# Eighteen questions at an antibody interface
Target, a DUF86 domain-containing protein: MEKKDVKHLRNMLEGAKDGVGFSKNRTRTDLDGDRQLTLSLLKSLEMIGMAAARVSKTCQNGCEPIPWKQVIEMKQQVVHTYWEIDRDWVWDRITRDLPPLIEALENVLASEGD

Starting antibody Fv, with heavy (HC) and light (LC) chains each numbered sequentially: VH: QVQLQESGAEVMKPGASVKISCKATGYTFTNYNMEWVKQRPGHGLEWIGEISALIGKLYYNEKFKGKATFTADTSSNTAYMQLSSLTSEDSAVYYCARLNSRDDYWGQGTTLTVSS VL: DIELTQSPATLSVTPGDSVSLSCRASQSVRDDLHWYQQKSHESPRLLIKYISQSISGIPSRFSGSGSGTDFTLSINSVETEDFGMYFCQQGEGYPLTFGGGTKLEIK

Co-folded model of the target and the binder:
Amino acid sequence: MEKKDVKHLRNMLEGAKDGVGFSKNRTRTDLDGDRQLTLSLLKSLEMIGMAAARVSKTCQNGCEPIPWKQVIEMKQQVVHTYWEIDRDWVWDRITRDLPPLIEALENVLASEGD
Amino acid sequence: QVQLQESGAEVMKPGASVKISCKATGYTFTNYNMEWVKQRPGHGLEWIGEISALIGKLYYNEKFKGKATFTADTSSNTAYMQLSSLTSEDSAVYYCARLNSRDDYWGQGTTLTVSS
Amino acid sequence: DIELTQSPATLSVTPGDSVSLSCRASQSVRDDLHWYQQKSHESPRLLIKYISQSISGIPSRFSGSGSGTDFTLSINSVETEDFGMYFCQQGEGYPLTFGGGTKLEIK
């Protein structure tokens, strides 16, 4: 695996951990009254998609448990909905999808001796 | 408009397998979690499991592990649930649903009857 | 598993009455508690999400309240179309669970 791809995978992992961390001890209802939290969660999702887009096709093909098209498209979904935020969608991505993504990334990175 | 369309009612013999389909129209179903729910008279609603949106991870209620198997065909926007080794306890109405989103959506239900 | 206990099992009321349906969780579900209506031979329909949030197309006579482990669905001035089954559902923990239901019926 190329060193550049390892860096981008780690950036994805950091973004995913940030999103989960920002939501710790929070609730879905908190997003209705806390714009700073909402924007931080949106930014976390955007950063994951941006980092994923920089991972080479060769690495993507070697990491097929990760649904690369869907993860990369997440940045576009966040940008297009920035002014009309679907807080349910954001909350579900953070709380339901990021934990298994973290697990998948940690498994892929374990072979790199981190 | 958003719609979840399930396959039609099934009558099956004990020991057989059945595959229930759930076709989504009006949205890309991989952008939202898809849930499967069982309803028997007198037993209320039981969550069977879900396919998570982004990663497609399969979560099964422990009660249904080995009984239910989820698959999906993204090209046809269709989710599937296979029930194996059918018994009379599997006779129920089965729903696919998009729960806990801005608006919820349910399939019309698939009635499964298992009888000899 | 997080158990949801609904009470009463059956409410017999006259149209125009105001009623409250109870849902109690075996442990905190935070705000991840939702209410569904199911009429005979129909799929469930979401009435209230996240304790008290309204749903487009649901009459304003439906409202929710509560926190943590104790939740209430209120129906102000029941109409004949409201008779049926009512379920609470929690999304805080896997497996997702539903309450046993409350049947609202005409007296």

All structures and all effects of sequence changes described here come from computational prediction rather than measurement.

## 1. HC L54P and LC Y50V

HC L54 rests against target Q70, V71, M74 and D97, with a backbone hydrogen bond to D97, while LC Y50 touches target R28. What happens with proline and valine in their places?

The pair is predicted to destabilize the complex, so the starting design remains the baseline. No reliable binding arrangement emerges. Proline has no backbone NH and may disturb the bond to D97, but either replacement could be responsible.

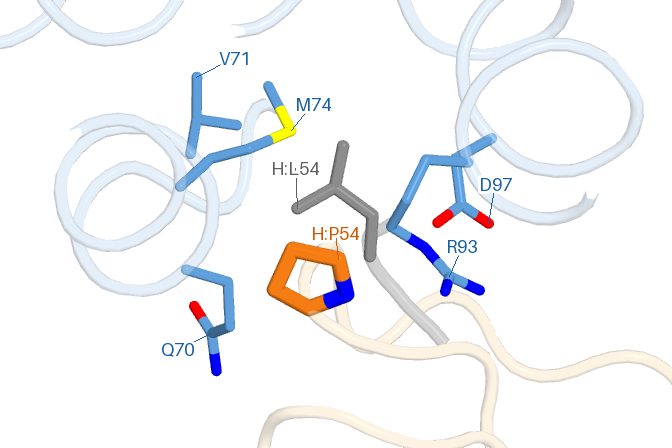
HC L54P near target Q70, V71, M74, R93 and D97, with the old side chain gray, the new one orange and the target's residues blue. In every panel, a dashed line is a polar contact in that particular model; the discussion ignores those that don't recur across predictions.

## 2. HC N31S

HC N31 hydrogen-bonds to target Q77 and, through its backbone, to W89. How does the shorter serine compare?

It is predicted to be tolerated, with little change, and is not adopted. Serine keeps those bonds and adds a backbone bond to target R93. One small polar residue can apparently stand in for another here.

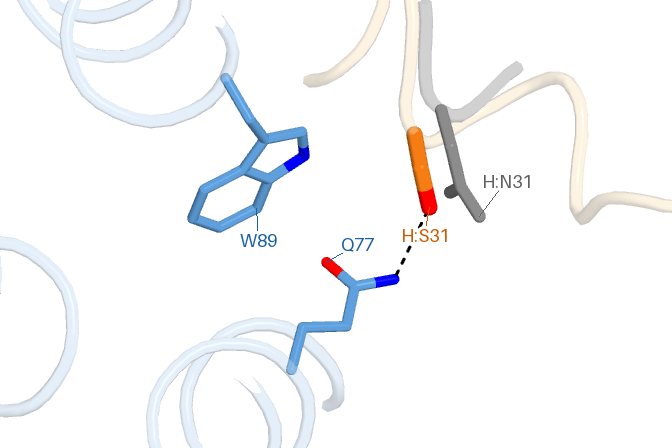
HC N31S beside target Q77 and W89.

## 3. HC Y32A and L54R

HC Y32 leans on target W89, and HC L54 occupies the patch around target V71 and M74. What if the first shrinks to alanine and the second becomes arginine?

This is predicted to be severely damaging, and the baseline stands. The binder cannot be placed with confidence. Removing an aromatic contact and bringing charge to a partly nonpolar patch are both plausible costs.

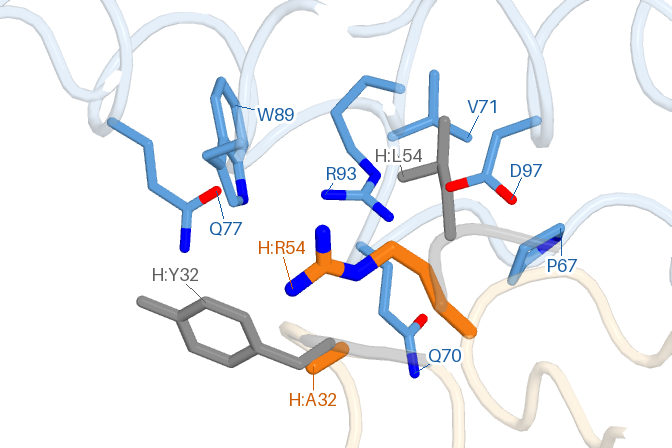
HC L54R and Y32A, overlaid on the earlier pose, with target Q70, V71, W89 and D97.

## 4. HC E50R and LC L96I

HC E50 forms a salt bridge with target R96, which LC L96 only grazes. What follows from reversing that charge and exchanging the leucine for isoleucine?

The replacements are predicted to destabilize the complex greatly, and both are dropped. There is no dependable structure to inspect. Repulsion between HC R50 and target R96 is a reasonable suspect, though its effect is not isolated.

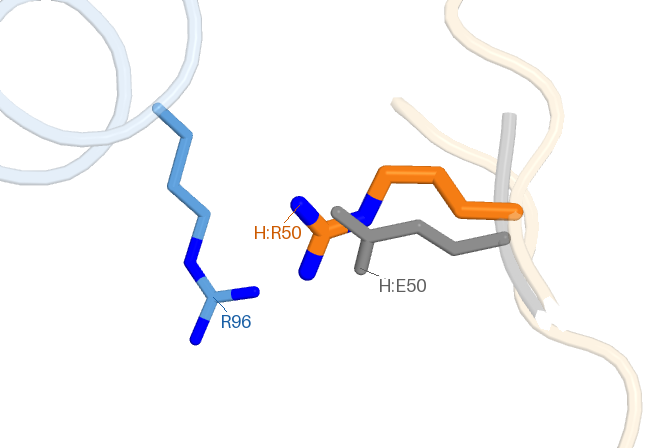
HC E50R, overlaid on the earlier pose, with target R96.

## 5. HC R102G

In the third HC binding loop, R102 touches target D86 and makes a backbone hydrogen bond to D88. What does glycine do here?

By itself it is predicted to be highly damaging, leaving the baseline unchanged and the variant's contacts uncertain. Glycine removes the side chain and frees the backbone, which may loosen the loop facing target D86 and D88.

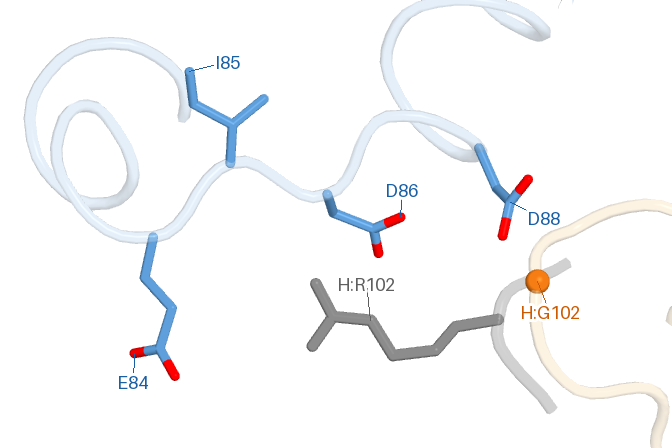
HC R102G, overlaid on the earlier pose, with target E84, I85, D86 and D88.

## 6. HC N33Y, I55F and R102P

HC N33 hydrogen-bonds to target R93, HC I55 lies against target P67, P100 and L101, and HC R102 meets target D86 and D88. How do two aromatic rings and a proline fare?

Together they are predicted to destabilize the complex sharply, and none is kept. With no trustworthy pose, crowding by the rings and loop distortion by proline remain guesses.

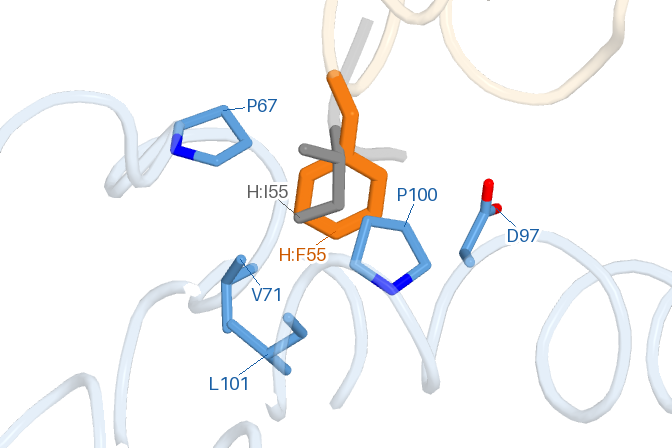
HC I55F among target P67, V71, D97, P100 and L101.

## 7. HC N31S and I55M

Suppose serine again replaces HC N31, by target Q77 and W89, while methionine replaces HC I55, by target P67, P100 and L101. Which way does the design move?

The pair is predicted to stabilize the complex and becomes the baseline. HC M55 keeps the isoleucine's partners and also reaches target D97. HC S31 makes backbone bonds to target W89 and R93 but lacks the Q77 bond. Since serine alone changed little, methionine probably supplies the gain, perhaps by flexing to fit the surface.

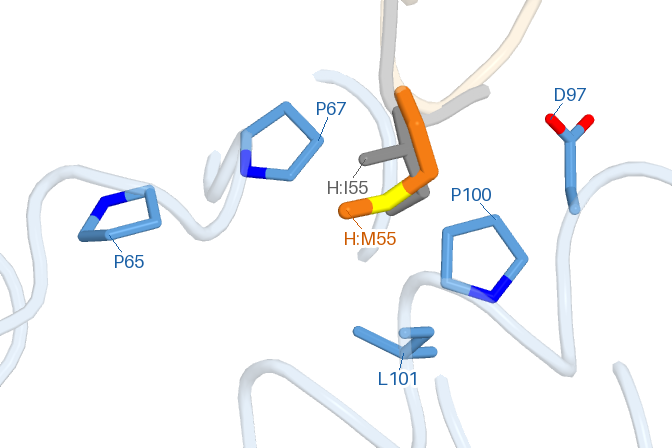
HC I55M with target P65, P67, D97, P100 and L101.

## 8. HC E50D and L54I

In this baseline HC E50 has no steady target contact, while HC L54 still meets target Q70, V71, M74 and D97. What comes of a shorter acid and a differently branched hydrophobe?

They are predicted to be advantageous, and both carry forward. HC D50 forms a salt bridge with target R96, and HC I54 trades target M74 for R93 while keeping its backbone bond to D97. HC K57 and Y59 gain contact with target P100 and R96, respectively, although HC S31, LC R30 and LC G91 lose hydrogen bonds. Either replacement might improve the fit, as both alter shape while preserving chemistry.

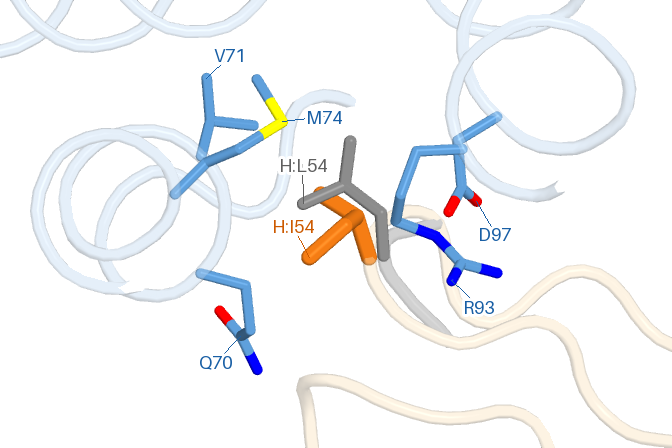
HC L54I with target Q70, V71, M74, R93 and D97.

## 9. HC N33D, I54L and M55I

HC N33 now hydrogen-bonds to target D92 and R93, and HC I54 and M55 cover the surface around target V71, D97 and P100. What if N33 becomes aspartate while the other two revert?

The combination is predicted to be very damaging and is discarded, with its binding geometry unresolved. Aspartate may be repelled by target D92, but the reversions also undo parts of two earlier gains.

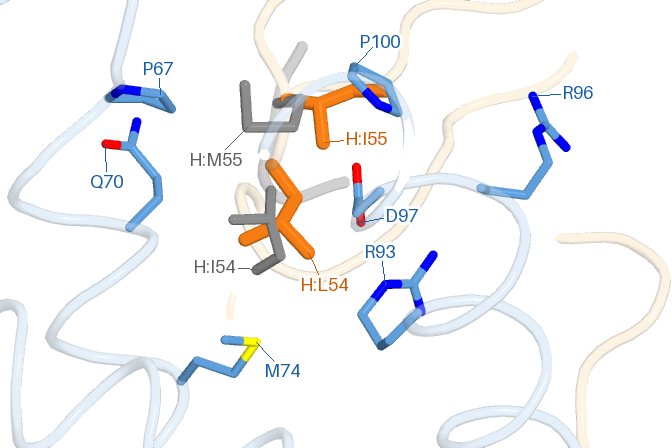
HC M55I and I54L, overlaid on the earlier pose, with target P67, Q70, M74, D97 and P100.

## 10. HC D103I

HC D103 sits in the third binding loop without a lasting target contact. Does exchanging its charge for isoleucine matter?

The replacement is predicted to stabilize the complex and joins the baseline. Isoleucine makes no steady contact either, so the effect seems indirect, perhaps through loop shape. HC L99 now meets target R96, HC N100 meets target D88, and HC S31 regains its bond to target R93. Meanwhile HC D50 and Y59 let go of target R96, and HC N33 of target D92.

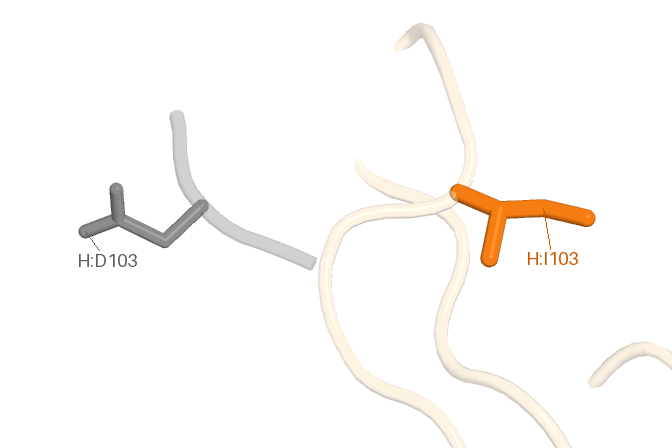
HC D103I, with the old binder overlaid on the new pose and no target residue near enough to draw.

## 11. HC I54L and M55F

HC I54 touches target Q70, V71, R93 and D97, and HC M55 touches target P67, D97, P100 and L101. How do leucine and phenylalanine suit this surface?

They are predicted to destabilize the complex and are not retained. HC L54 gains target P67 but loses V71 and R93, while HC F55 loses target D97. Both backbone bonds to D97 disappear, as does the bond from HC N33 to target R93. Shape evidently matters here alongside hydrophobicity.

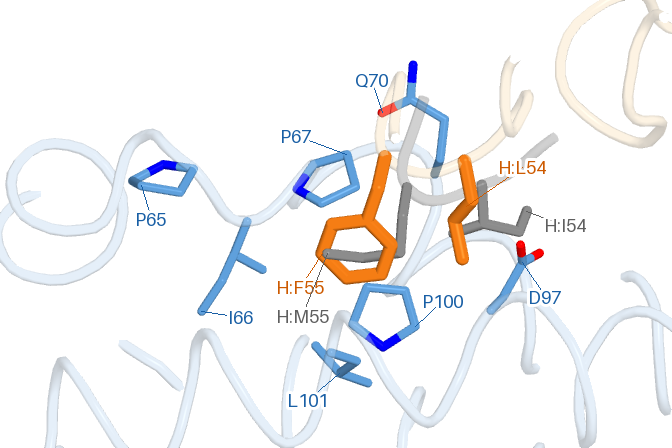
HC M55F and I54L with target P67, Q70, D97, P100 and L101.

## 12. LC I55L

LC I55, in the second LC binding loop, has no consistent partner on the target. What does leucine change?

It is predicted to be tolerated, with essentially no effect, and the baseline keeps isoleucine. Leucine also finds no partner, which fits a conservative exchange outside the contact surface.

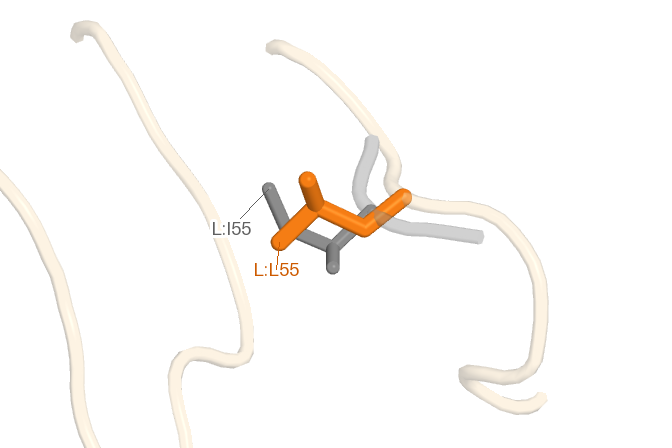
LC I55L, with no target residue close enough to show.

## 13. LC R30E

LC R30 hydrogen-bonds to the backbone of target R26 and lies against T27. What is the effect of glutamate?

The charge reversal is predicted to be damaging, so arginine stays. LC E30 still touches target T27 but loses the bond to R26. A likely reason is that arginine can donate a hydrogen bond to a backbone carbonyl, whereas charged glutamate cannot.

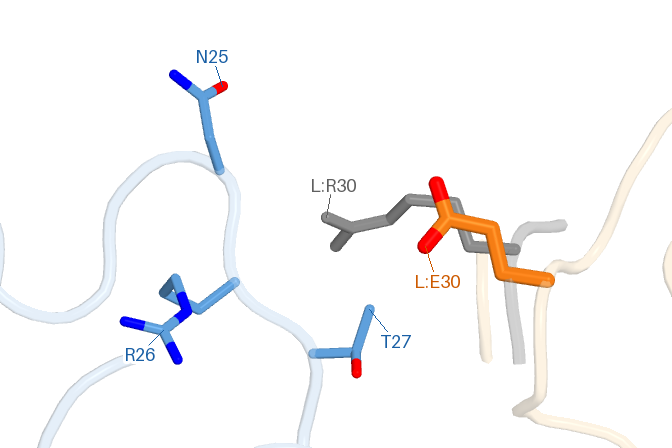
LC R30E beside target N25, R26 and T27.

## 14. HC F29L and R102Q

HC F29 makes no steady target contact, and HC R102 now forms a salt bridge with target D88. Where do leucine and glutamine take the design?

The pair is predicted to be advantageous and enters the baseline. HC Q102 hydrogen-bonds to target D88, HC N100 gains a bond to target D86, and HC L29 remains without a partner. Positive charge thus seems dispensable at HC 102, although the gain cannot be assigned to either replacement alone.

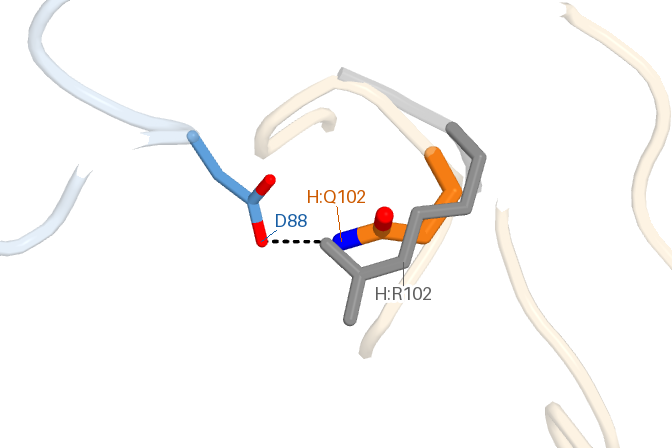
HC R102Q with target D88.

## 15. HC I54Y and S101Q

HC I54 sits among target Q70, V71, R93 and D97, while HC S101 hydrogen-bonds to target D92 and the backbone of D88. What happens when both grow, to tyrosine and glutamine?

This is predicted to destabilize the complex severely, and the baseline holds. No convincing pose is found. Either larger side chain might crowd a site that depends on close approach to make backbone hydrogen bonds.

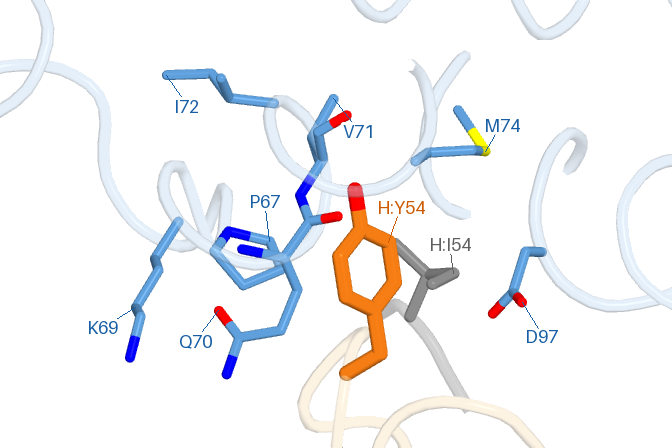
HC I54Y, overlaid on the earlier pose, with target P67, Q70, V71, M74 and D97.

## 16. HC N100Q

HC N100 hydrogen-bonds to target D86 and the backbone of W89, and rests against D88. What difference does glutamine's extra methylene make?

It is predicted to be damaging, and asparagine is retained. HC Q100 keeps target D86 and D88 but loses the W89 bond, and HC Q102 loses its bond to target D88. The shorter amide probably suits the spacing of this network.

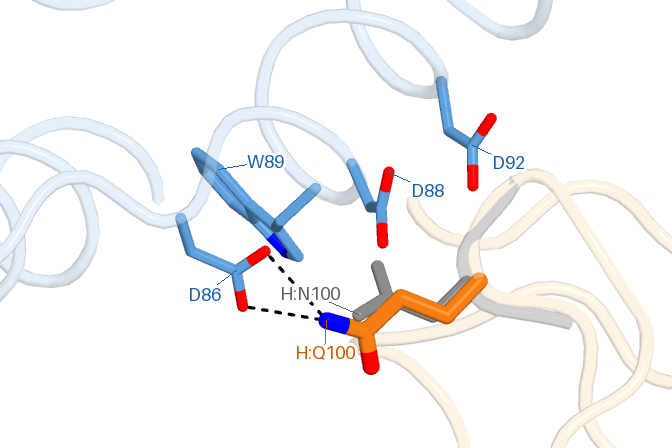
HC N100Q with target D86, D88, W89 and D92.

## 17. HC S31R and LC D31H

HC S31 hydrogen-bonds to target Q77, W89 and R93, and LC D31 to target T27 and T29. How do arginine and histidine compare?

The pair is predicted to be tolerated, leaving the design about level, and is not carried forward. HC R31 adds packing against target Q77 and W89 but loses the R93 bond, while LC H31 retains only target T29. Gains and losses may cancel.

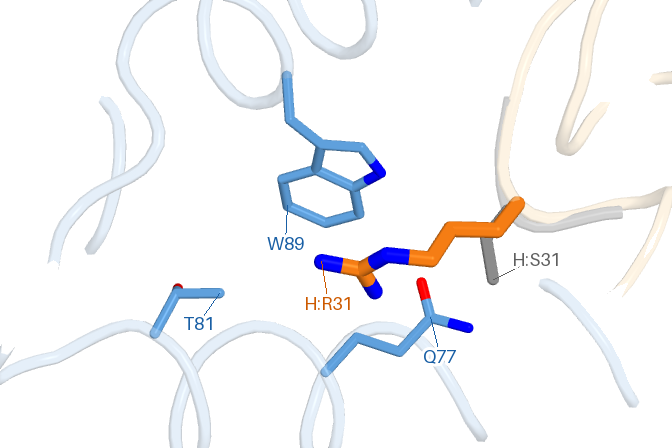
HC S31R near target Q77, T81 and W89.

## 18. HC L99A, LC Y50A and LC G91R

HC L99 contacts target R96, LC Y50 lies against target R28 and T29, and LC G91 just brushes target R96. What results from trimming the first two to alanine and making the third arginine?

The combination is predicted to stabilize the complex and becomes the baseline. HC A99 and LC A50 only skim target D92 and T29, respectively. LC R91 makes a backbone bond to target R96, despite bringing like charges close. HC S52 gains packing with target R96 and HC N100 with target W89, while HC S31 loses its bond to target R93 and LC D31 its packing with target T29. Smaller side chains may let the loops settle differently, but the contacts do not clearly explain the gain.

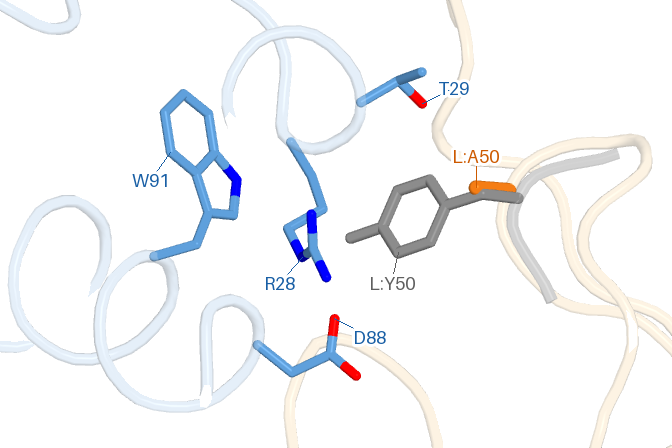
LC Y50A with target R28, T29, D88 and W91.

## What does this target want from a binder?

The best design carries HC F29L, N31S, E50D, L54I, I55M, L99A, R102Q and D103I, with LC Y50A and G91R. Together these are predicted to stabilize the complex greatly relative to the start.

Its sequence: VH: QVQLQESGAEVMKPGASVKISCKATGYTLTSYNMEWVKQRPGHGLEWIGDISAIMGKLYYNEKFKGKATFTADTSSNTAYMQLSSLTSEDSAVYYCARANSQIDYWGQGTTLTVSS VL: DIELTQSPATLSVTPGDSVSLSCRASQSVRDDLHWYQQKSHESPRLLIKAISQSISGIPSRFSGSGSGTDFTLSINSVETEDFGMYFCQQREGYPLTFGGGTKLEIK

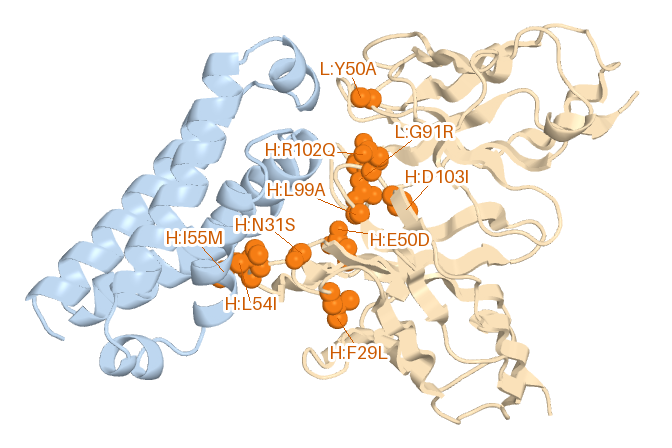
The whole final complex, with the target pale blue, the binder pale orange and side chains that differ from the start as orange spheres.

The predictions favor medium-sized aliphatic side chains on the target surface formed by P67, V71, P100 and L101. HC I54 and M55 fill this role while bonding through their backbones to target D97, which HC S52 also engages.

Around target D86, D88, W89 and D92, they favor neutral hydrogen-bonding residues of suitable length: HC N100, S101 and Q102. Nearby, aromatic HC Y32 meets target W89, and polar HC N33 meets target R93. HC 31 is more permissive. On the LC, R30, D31 and Q53 supply polar contacts to the target stretch from R26 to D32, and K49 pairs with target D88. Positions without direct contacts also deserve attention, as HC D103I shows.

The clearest things to avoid are glycine at HC 102, a longer amide at HC 100 and glutamate at LC 30, each predicted to be damaging alone. The predictions also disfavor proline, arginine or tyrosine at HC 54, phenylalanine at HC 55, arginine at HC 50 and the replacements tried at HC 32, 33 and 101, though that evidence comes only from combinations.